# Fitting a nanobody to the helices of an ArsR-type domain

The chemical problem here is to cover an oily helical surface without upsetting the charges around it. The target, an HTH arsR-type domain-containing protein from Geothermobacter, presents leucines and aromatic rings alongside both acidic and basic side chains. Structures and binding effects alike come from computation, not measurement.

Target sequence: MREYARFFKALSDPTRLRILLLLSRGELSVGDLTRSLKLPQSTVSRHLAYLRGAGWVDDRRDGVRIIYQLVKSGIDMQRRLLFLLEKELYDLPVVQQDFKARDNLKQAQPARQAPTAGVPPDRSYR

Starting nanobody: QVQLQESGGGLVQPGGSLRLSCAASGRTSSSSIFSWFRQAPGKEREFVATALYSEELAFYADSVQGRFTVSRDNAKNTVYLQMNSLKPEDTAVYYCAIIDFRRISLGSFYWGQGTQVTVSS

Predicted starting complex, target first:
Amino acid sequence: MREYARFFKALSDPTRLRILLLLSRGELSVGDLTRSLKLPQSTVSRHLAYLRGAGWVDDRRDGVRIIYQLVKSGIDMQRRLLFLLEKELYDLPVVQQDFKARDNLKQAQPARQAPTAGVPPDRSYR
Amino acid sequence: QVQLQESGGGLVQPGGSLRLSCAASGRTSSSSIFSWFRQAPGKEREFVATALYSEELAFYADSVQGRFTVSRDNAKNTVYLQMNSLKPEDTAVYYCAIIDFRRISLGSFYWGQGTQVTVSS
């Protein structure tokens, strides 16, 4: 089955692993991912397209932003792989730097956020 | 940097059993994932089984569920595929693949060279 080979090959790239780990702690826009990873947007978008095609992430539009999230209804193997990735890679310095950059972006947001056009963000995944 | 050595293939009659081994050279971690794939002549490579890091965290393709068992020995950096109740449609080259999350570089999804399994009378 071709989909399983691509699914596993998606995990053989450091940038894609960093994206998956960032998304394991919640959905992010392409802009937030770009700034957290400190990489060009074209590079991040190419990897996101790969991850979407491999079945790891999906996206939705939120106003003018594109928001990426991990696939919620993934197979049991996907869920256990995500747990393994988090457990085994969280302590890497580059991953810690990614999380720190993500946290700094959240702190830079105003205390009063401009509302999106009446639609709150989808936070159905835990 | 990581090399995979498969062994244990061969010719077997229908209903027979084989045990494949895949040993990884070089240092790997317990966080590595071993997977088995197979490719029959004229077909695309298909998933067979994977072991995350213990036999209780194993996944199988529907076509082999209940007949094949994957296990791993982390101390030896080796994964095994026990194949029981073999059928002619199991005839293929079997490939081992590894992802080691702490040692993976760009393009580092490693495949073995494959071992032939032939099931015929």

Numbering runs sequentially along each chain, with no antibody scheme. Substitutions are always in the binder, and each variant is built on the best design so far, the parent.

## 1. Y53K, I99L, G107I

In CDR2, Y53 rests against target L84 and hydrogen-bonds to K87. In CDR3, I99 touches target F8 and L11, while G107 grazes S12.

Once this variant is adopted, the binder is predicted to bind more loosely, and no reliable pose emerges. Lysine may repel target K87, and isoleucine may not fit where glycine sat. The parent stays.

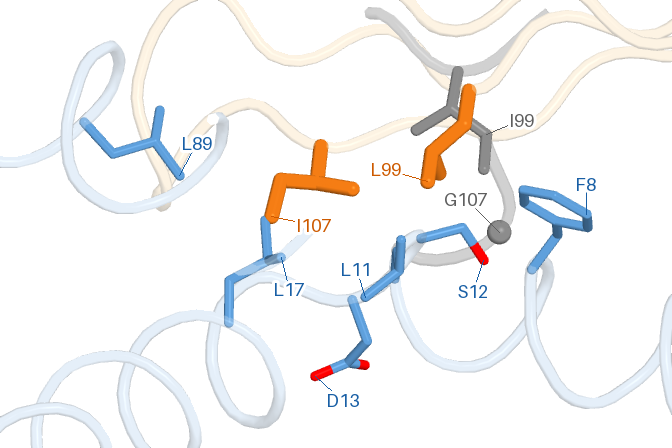
G107I and I99L are overlaid on the parent's pose near target F8, L11 and S12, with old side chains gray, new ones orange and target residues blue. Here and below, any dashes link polar atoms that lie close in one sampled model; the text counts only contacts that most of the models share.

## 2. I33Y, F101W, F109Y

CDR1's I33 contacts target L81 and L84. In CDR3, F101 meets target L11, L85 and L89, and F109 meets F8.

If these are introduced, the predicted verdict is severe impairment, without a trustworthy pose. Every substitution adds bulk, so crowding is plausible. None is kept.

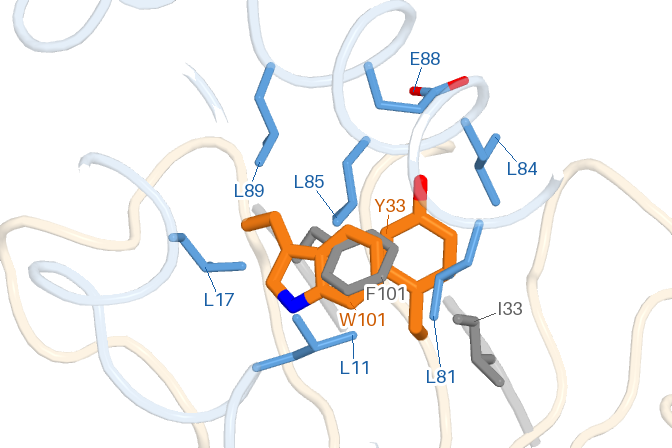
F101W and I33Y are shown with target L11, L81, L84 and L85.

## 3. T50K, F59H, R102H

In CDR2, T50 touches target F8, and F59 lies across D76, M77 and R80. CDR3's R102 hydrogen-bonds to the backbone of target E88 and forms a salt bridge with D91.

If you make these substitutions, predicted binding goes far down, and the pose is uncertain. Likely costs are a charge forced against target F8 and a lost salt bridge. The parent stands.

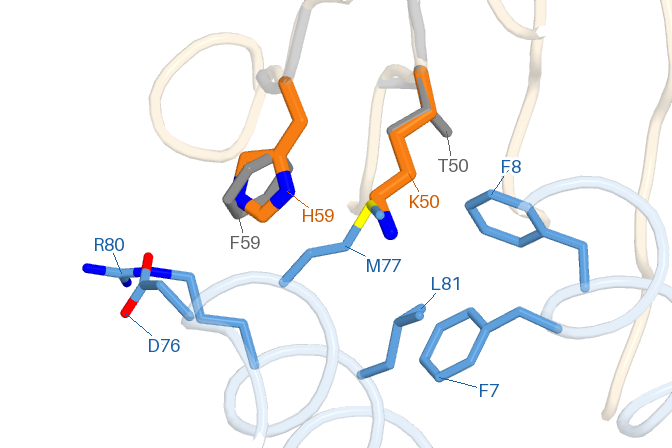
T50K and F59H are overlaid on the parent's pose near target F8, M77 and R80.

## 4. S35P, F101I, I104Y

CDR1's S35 only brushes target F8. F101 sits against target L11, L85 and L89, while I104 in CDR3 has no steady partner.

Predicted binding with this set improves, making it the parent. P35 now lies against target F8, I101 meets L85 and E88, and the unchanged F109 gains K9. Y104 makes no steady contact. Proline's nonpolar ring and the smaller isoleucine may fit better, though neither is tested alone.

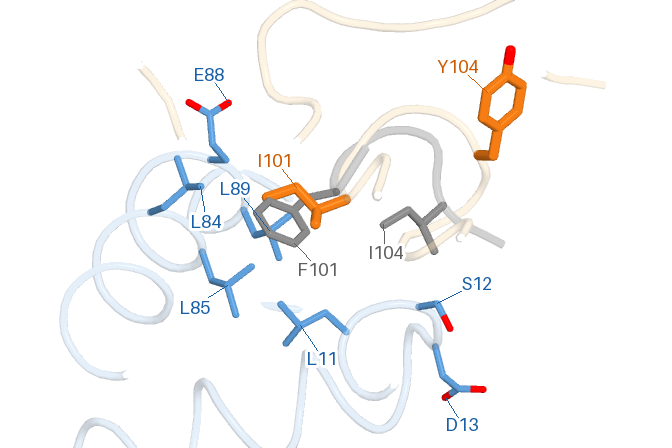
F101I and I104Y are shown with target L11, L85, E88 and L89.

## 5. Y53R, L106I, F109A

Y53 now touches target L84 and E88, and F109 covers F8 and K9. CDR3's L106 has no lasting contact.

With this variant adopted, modelled binding is looser, so it is dropped. I106 reaches target P14, L17 and L89, but A109 merely skims S12, and binder W111 loses target A5. R53 keeps target L84 while approaching the like-charged K87. Repulsion and lost aromatic cover probably outweigh the gains.

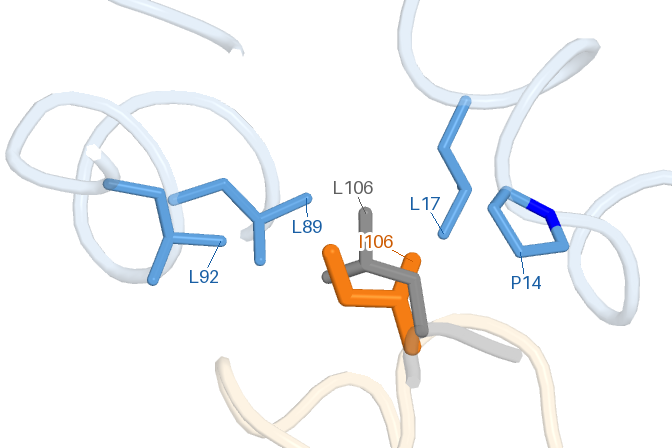
L106I is shown with target P14, L17, L89 and L92.

## 6. S31D, L57Q, L106F

CDR1's S31 touches target E88, CDR2's L57 leans on target R80, and L106 remains unengaged.

The computed verdict on introducing these is impairment, and the parent stays. F106 finds target P14, but D31 puts an acid against E88, and Q57 nearly lets go of R80. Leucine probably suits the hydrocarbon stem of that arginine better than glutamine does.

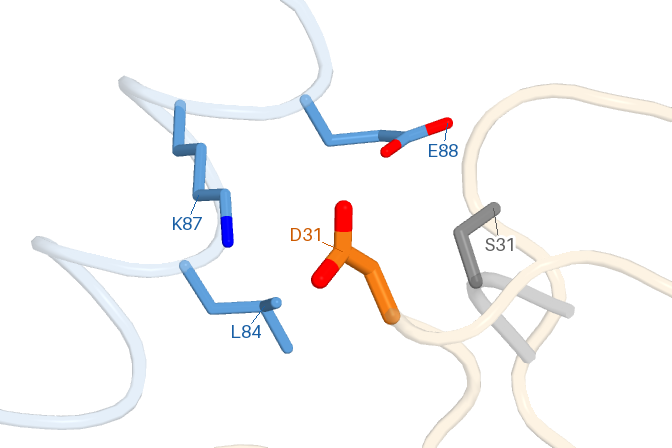
S31D is shown with target L84, K87 and E88.

## 7. F34L, L106A, S108G

Neither F34 in CDR1 nor L106 holds a steady contact, and CDR3's S108 grazes target S12.

Make these substitutions and predicted binding goes up, giving a new parent. L34 and A106 stay unengaged, but G108 forms a backbone-to-backbone hydrogen bond with target S12, and Y104 gains target P14 and L92. Glycine may let the loop settle closer.

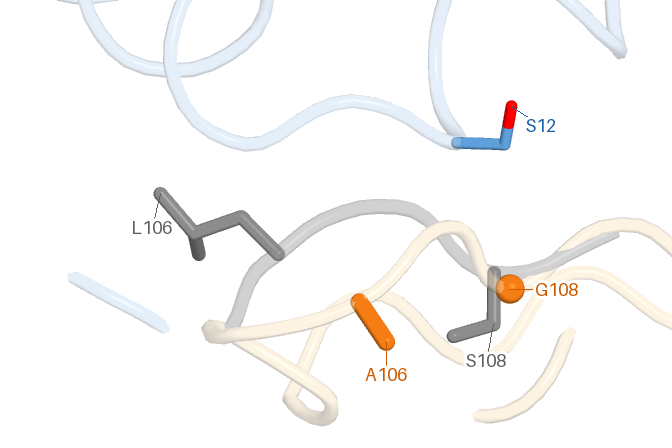
L106A and S108G are shown near target S12, with the old binder overlaid on the new pose.

## 8. L52I, F59L, F109Y

CDR2's L52 contacts target R80 and L81. F59 spans target D76, M77 and R80, and F109 covers F8 and K9.

Modelled binding with this trio worsens, so it is discarded. Y109 keeps those partners and adds a hydrogen bond to the backbone of target A5. However, I52 trades target R80 for L84, and L59 retains only M77. The thinner cover around target R80 may be the cost.

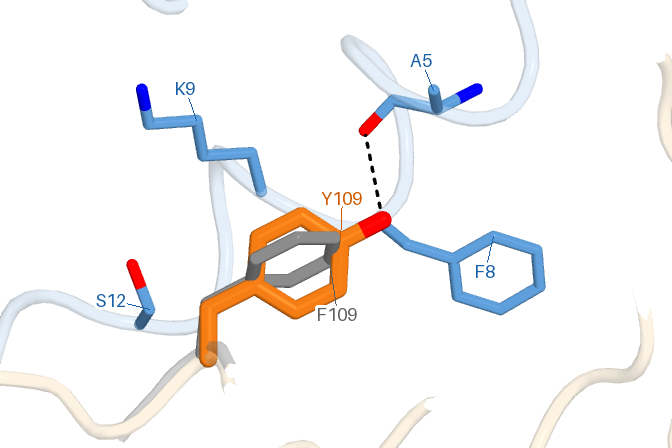
F109Y is shown with target A5, F8, K9 and S12.

## 9. I33V, L57Y, F109L

In this parent, I33 bridges target F8 and L84, L57 touches R80, and F109 covers F8 and K9.

Once these are adopted, the binder is expected to hold more loosely. V33 swaps target L84 for L81, Y57 keeps R80, and L109 loses F8. Binder I101 also loses target E88. Smaller side chains around target F8 probably fill the space less well. The parent remains.

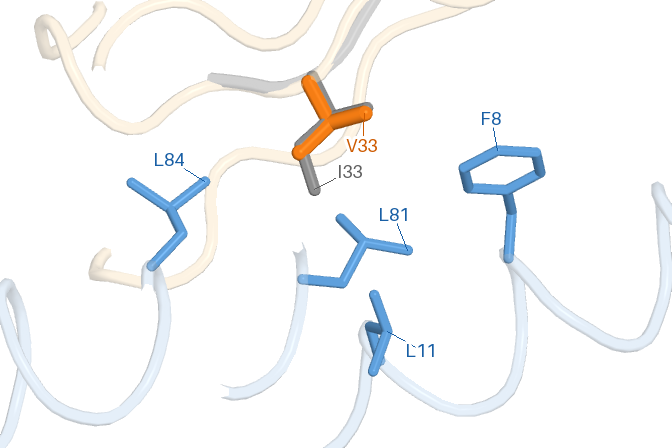
I33V is shown with target F8, L11, L81 and L84.

## 10. Y53W, F59K, I99Q

Y53 rests on target L84, F59 on D76, M77 and R80, and I99 on F8, L11 and S12.

If these go in, the predicted verdict is heavy impairment, with no dependable pose. Glutamine brings a polar group to an oily patch, and lysine may repel target R80. Nothing carries forward.

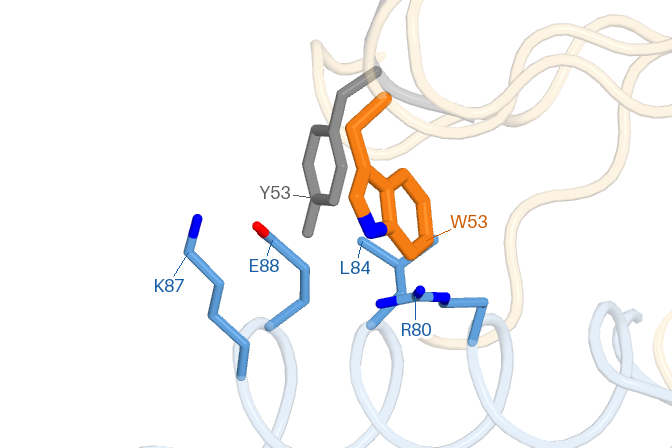
Y53W is overlaid on the parent's pose near target L84, K87 and E88.

## 11. I33L, I99L, Y104G

I33 touches target F8 and L84, I99 touches F8, L11 and S12, and Y104 reaches P14, L92 and V94.

If you make these substitutions, computed binding goes down, and the parent stays. L33 adds target L81, but L99 loses F8 and G104 has no steady partner. Leucine branches differently from isoleucine, which may matter at 99, although removing the tyrosine could also explain the decline.

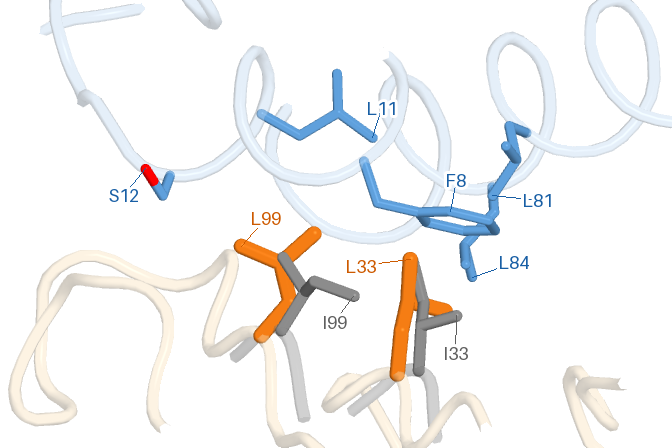
I33L and I99L are shown with target F8, L11, L81 and L84.

## 12. L52G, Y53A, R102M

L52 contacts target R80 and L81, Y53 contacts L84, and R102 ties down E88 and D91.

Predicted binding with these worsens sharply, so they are dropped. The pose shifts, G52 and A53 only graze the helix, and M102 has no steady contact. Binder I101 gains target L17 but loses E88, and Y104 loses target L92. Removing both nonpolar bulk and a charged anchor likely unseats the binder.

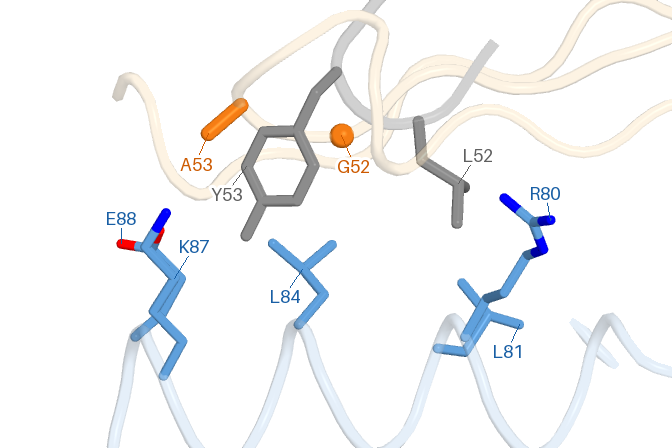
Y53A and L52G are shown with target R80, L81, L84 and E88.

## 13. T28I, Y53E, S105G

CDR1's T28 and CDR3's S105 lack steady contacts, while Y53 lies against target L84.

Once this variant is adopted, the binder is predicted to bind far more tightly, and it becomes the parent. E53 forms a salt bridge with target K87, despite the nearby acid E88. I28 stays unengaged, and G105 skims target S12 and P14.

Elsewhere, binder S30 hydrogen-bonds to target E88, I101 gains L17, and G107 bonds backbone-to-backbone with S12, while Y104 loses P14 and L92. Charge pairing and a resettled CDR3 may both contribute.

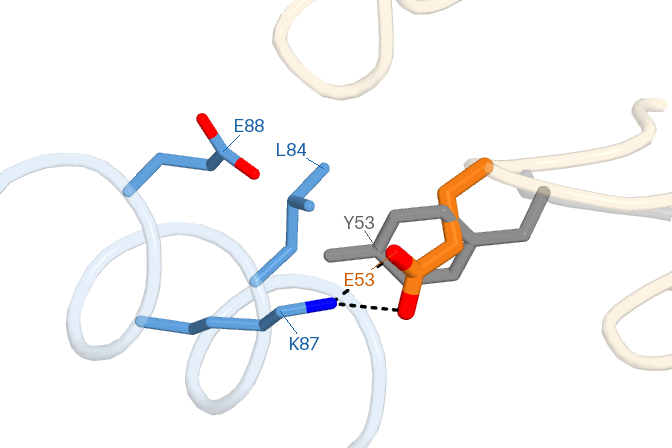
Y53E is shown with target L84, K87 and E88.

## 14. I101F, G107A, G108D

I101 nestles among target L17, L84, L85, E88 and L89. G107 holds the backbone bond to target S12, which G108 grazes.

With these introduced, the modelled verdict is major impairment. F101 keeps only target L84 and L85, A107 loses the backbone bond, and D108 has no steady contact. Binder I99 and W111 lose target L11 and A5, respectively. Added bulk probably pushes CDR3 away. The parent stands.

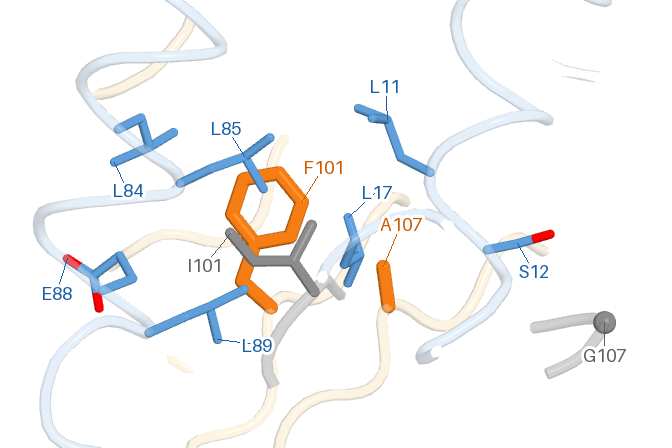
I101F and G107A are shown with target S12, L17, L84 and L85.

## 15. S30R, I101V, R102Y

CDR1's S30 hydrogen-bonds to target E88, I101 sits among the target's leucines, and R102 grips E88 and D91.

Make these substitutions and predicted binding goes far down. R30 pairs with target E88 but approaches the like-charged K87. V101 moves toward target S12, D13, P14 and L17, and Y102 trades its polar bonds for P14, L17, L89 and L92. New CDR2 backbone bonds to target R80 apparently cannot offset the displaced CDR3. The variant is dropped.

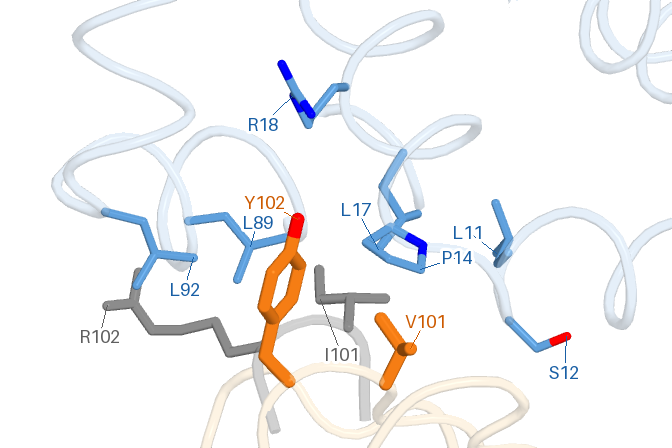
I101V and R102Y are shown near target P14, L17 and L89, with the old binder overlaid on the new pose.

## What this target wants

The best design is variant 13, which also carries the substitutions of variants 4 and 7. It is predicted to bind far better than the start, with a confidently modelled interface.

Final nanobody: QVQLQESGGGLVQPGGSLRLSCAASGRISSSSILPWFRQAPGKEREFVATALESEELAFYADSVQGRFTVSRDNAKNTVYLQMNSLKPEDTAVYYCAIIDIRRYGAGGFYWGQGTQVTVSS

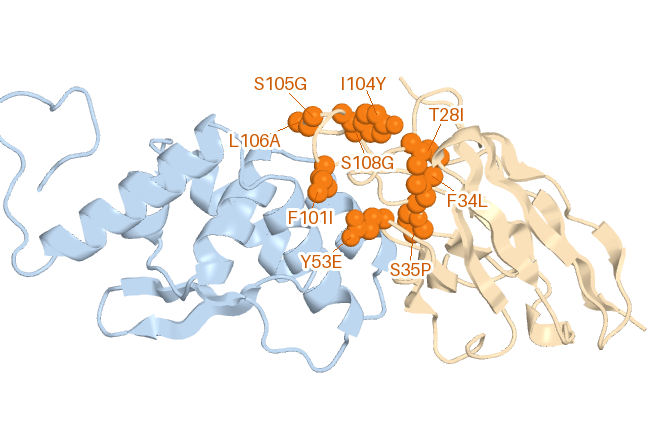
The final complex shows the target in pale blue, the binder in pale orange and the substituted side chains as orange spheres.

Because substitutions came in groups, individual preferences are inferences. The predictions favor surrounding target F8 with nonpolar side chains: binder I33, P35, I99 and F109, plus framework F37 and F47. They favor isoleucine at 101 among the target's leucines, and L52, L57 and F59 along the helix running from target D76 to L81.

At the rim, they favor an acid at 53 facing target K87, arginine at 102 for D91 and the E88 backbone, and small, neutral serines at 30 and 31. Glycines at 105, 107 and 108 appear to let CDR3 approach target S12.

They disfavor positive charge near target K87, polar replacements around F8, large rings at 101, and smaller side chains at 59 or 109. New contacts are no guarantee, since several variants gain them while predicted binding falls.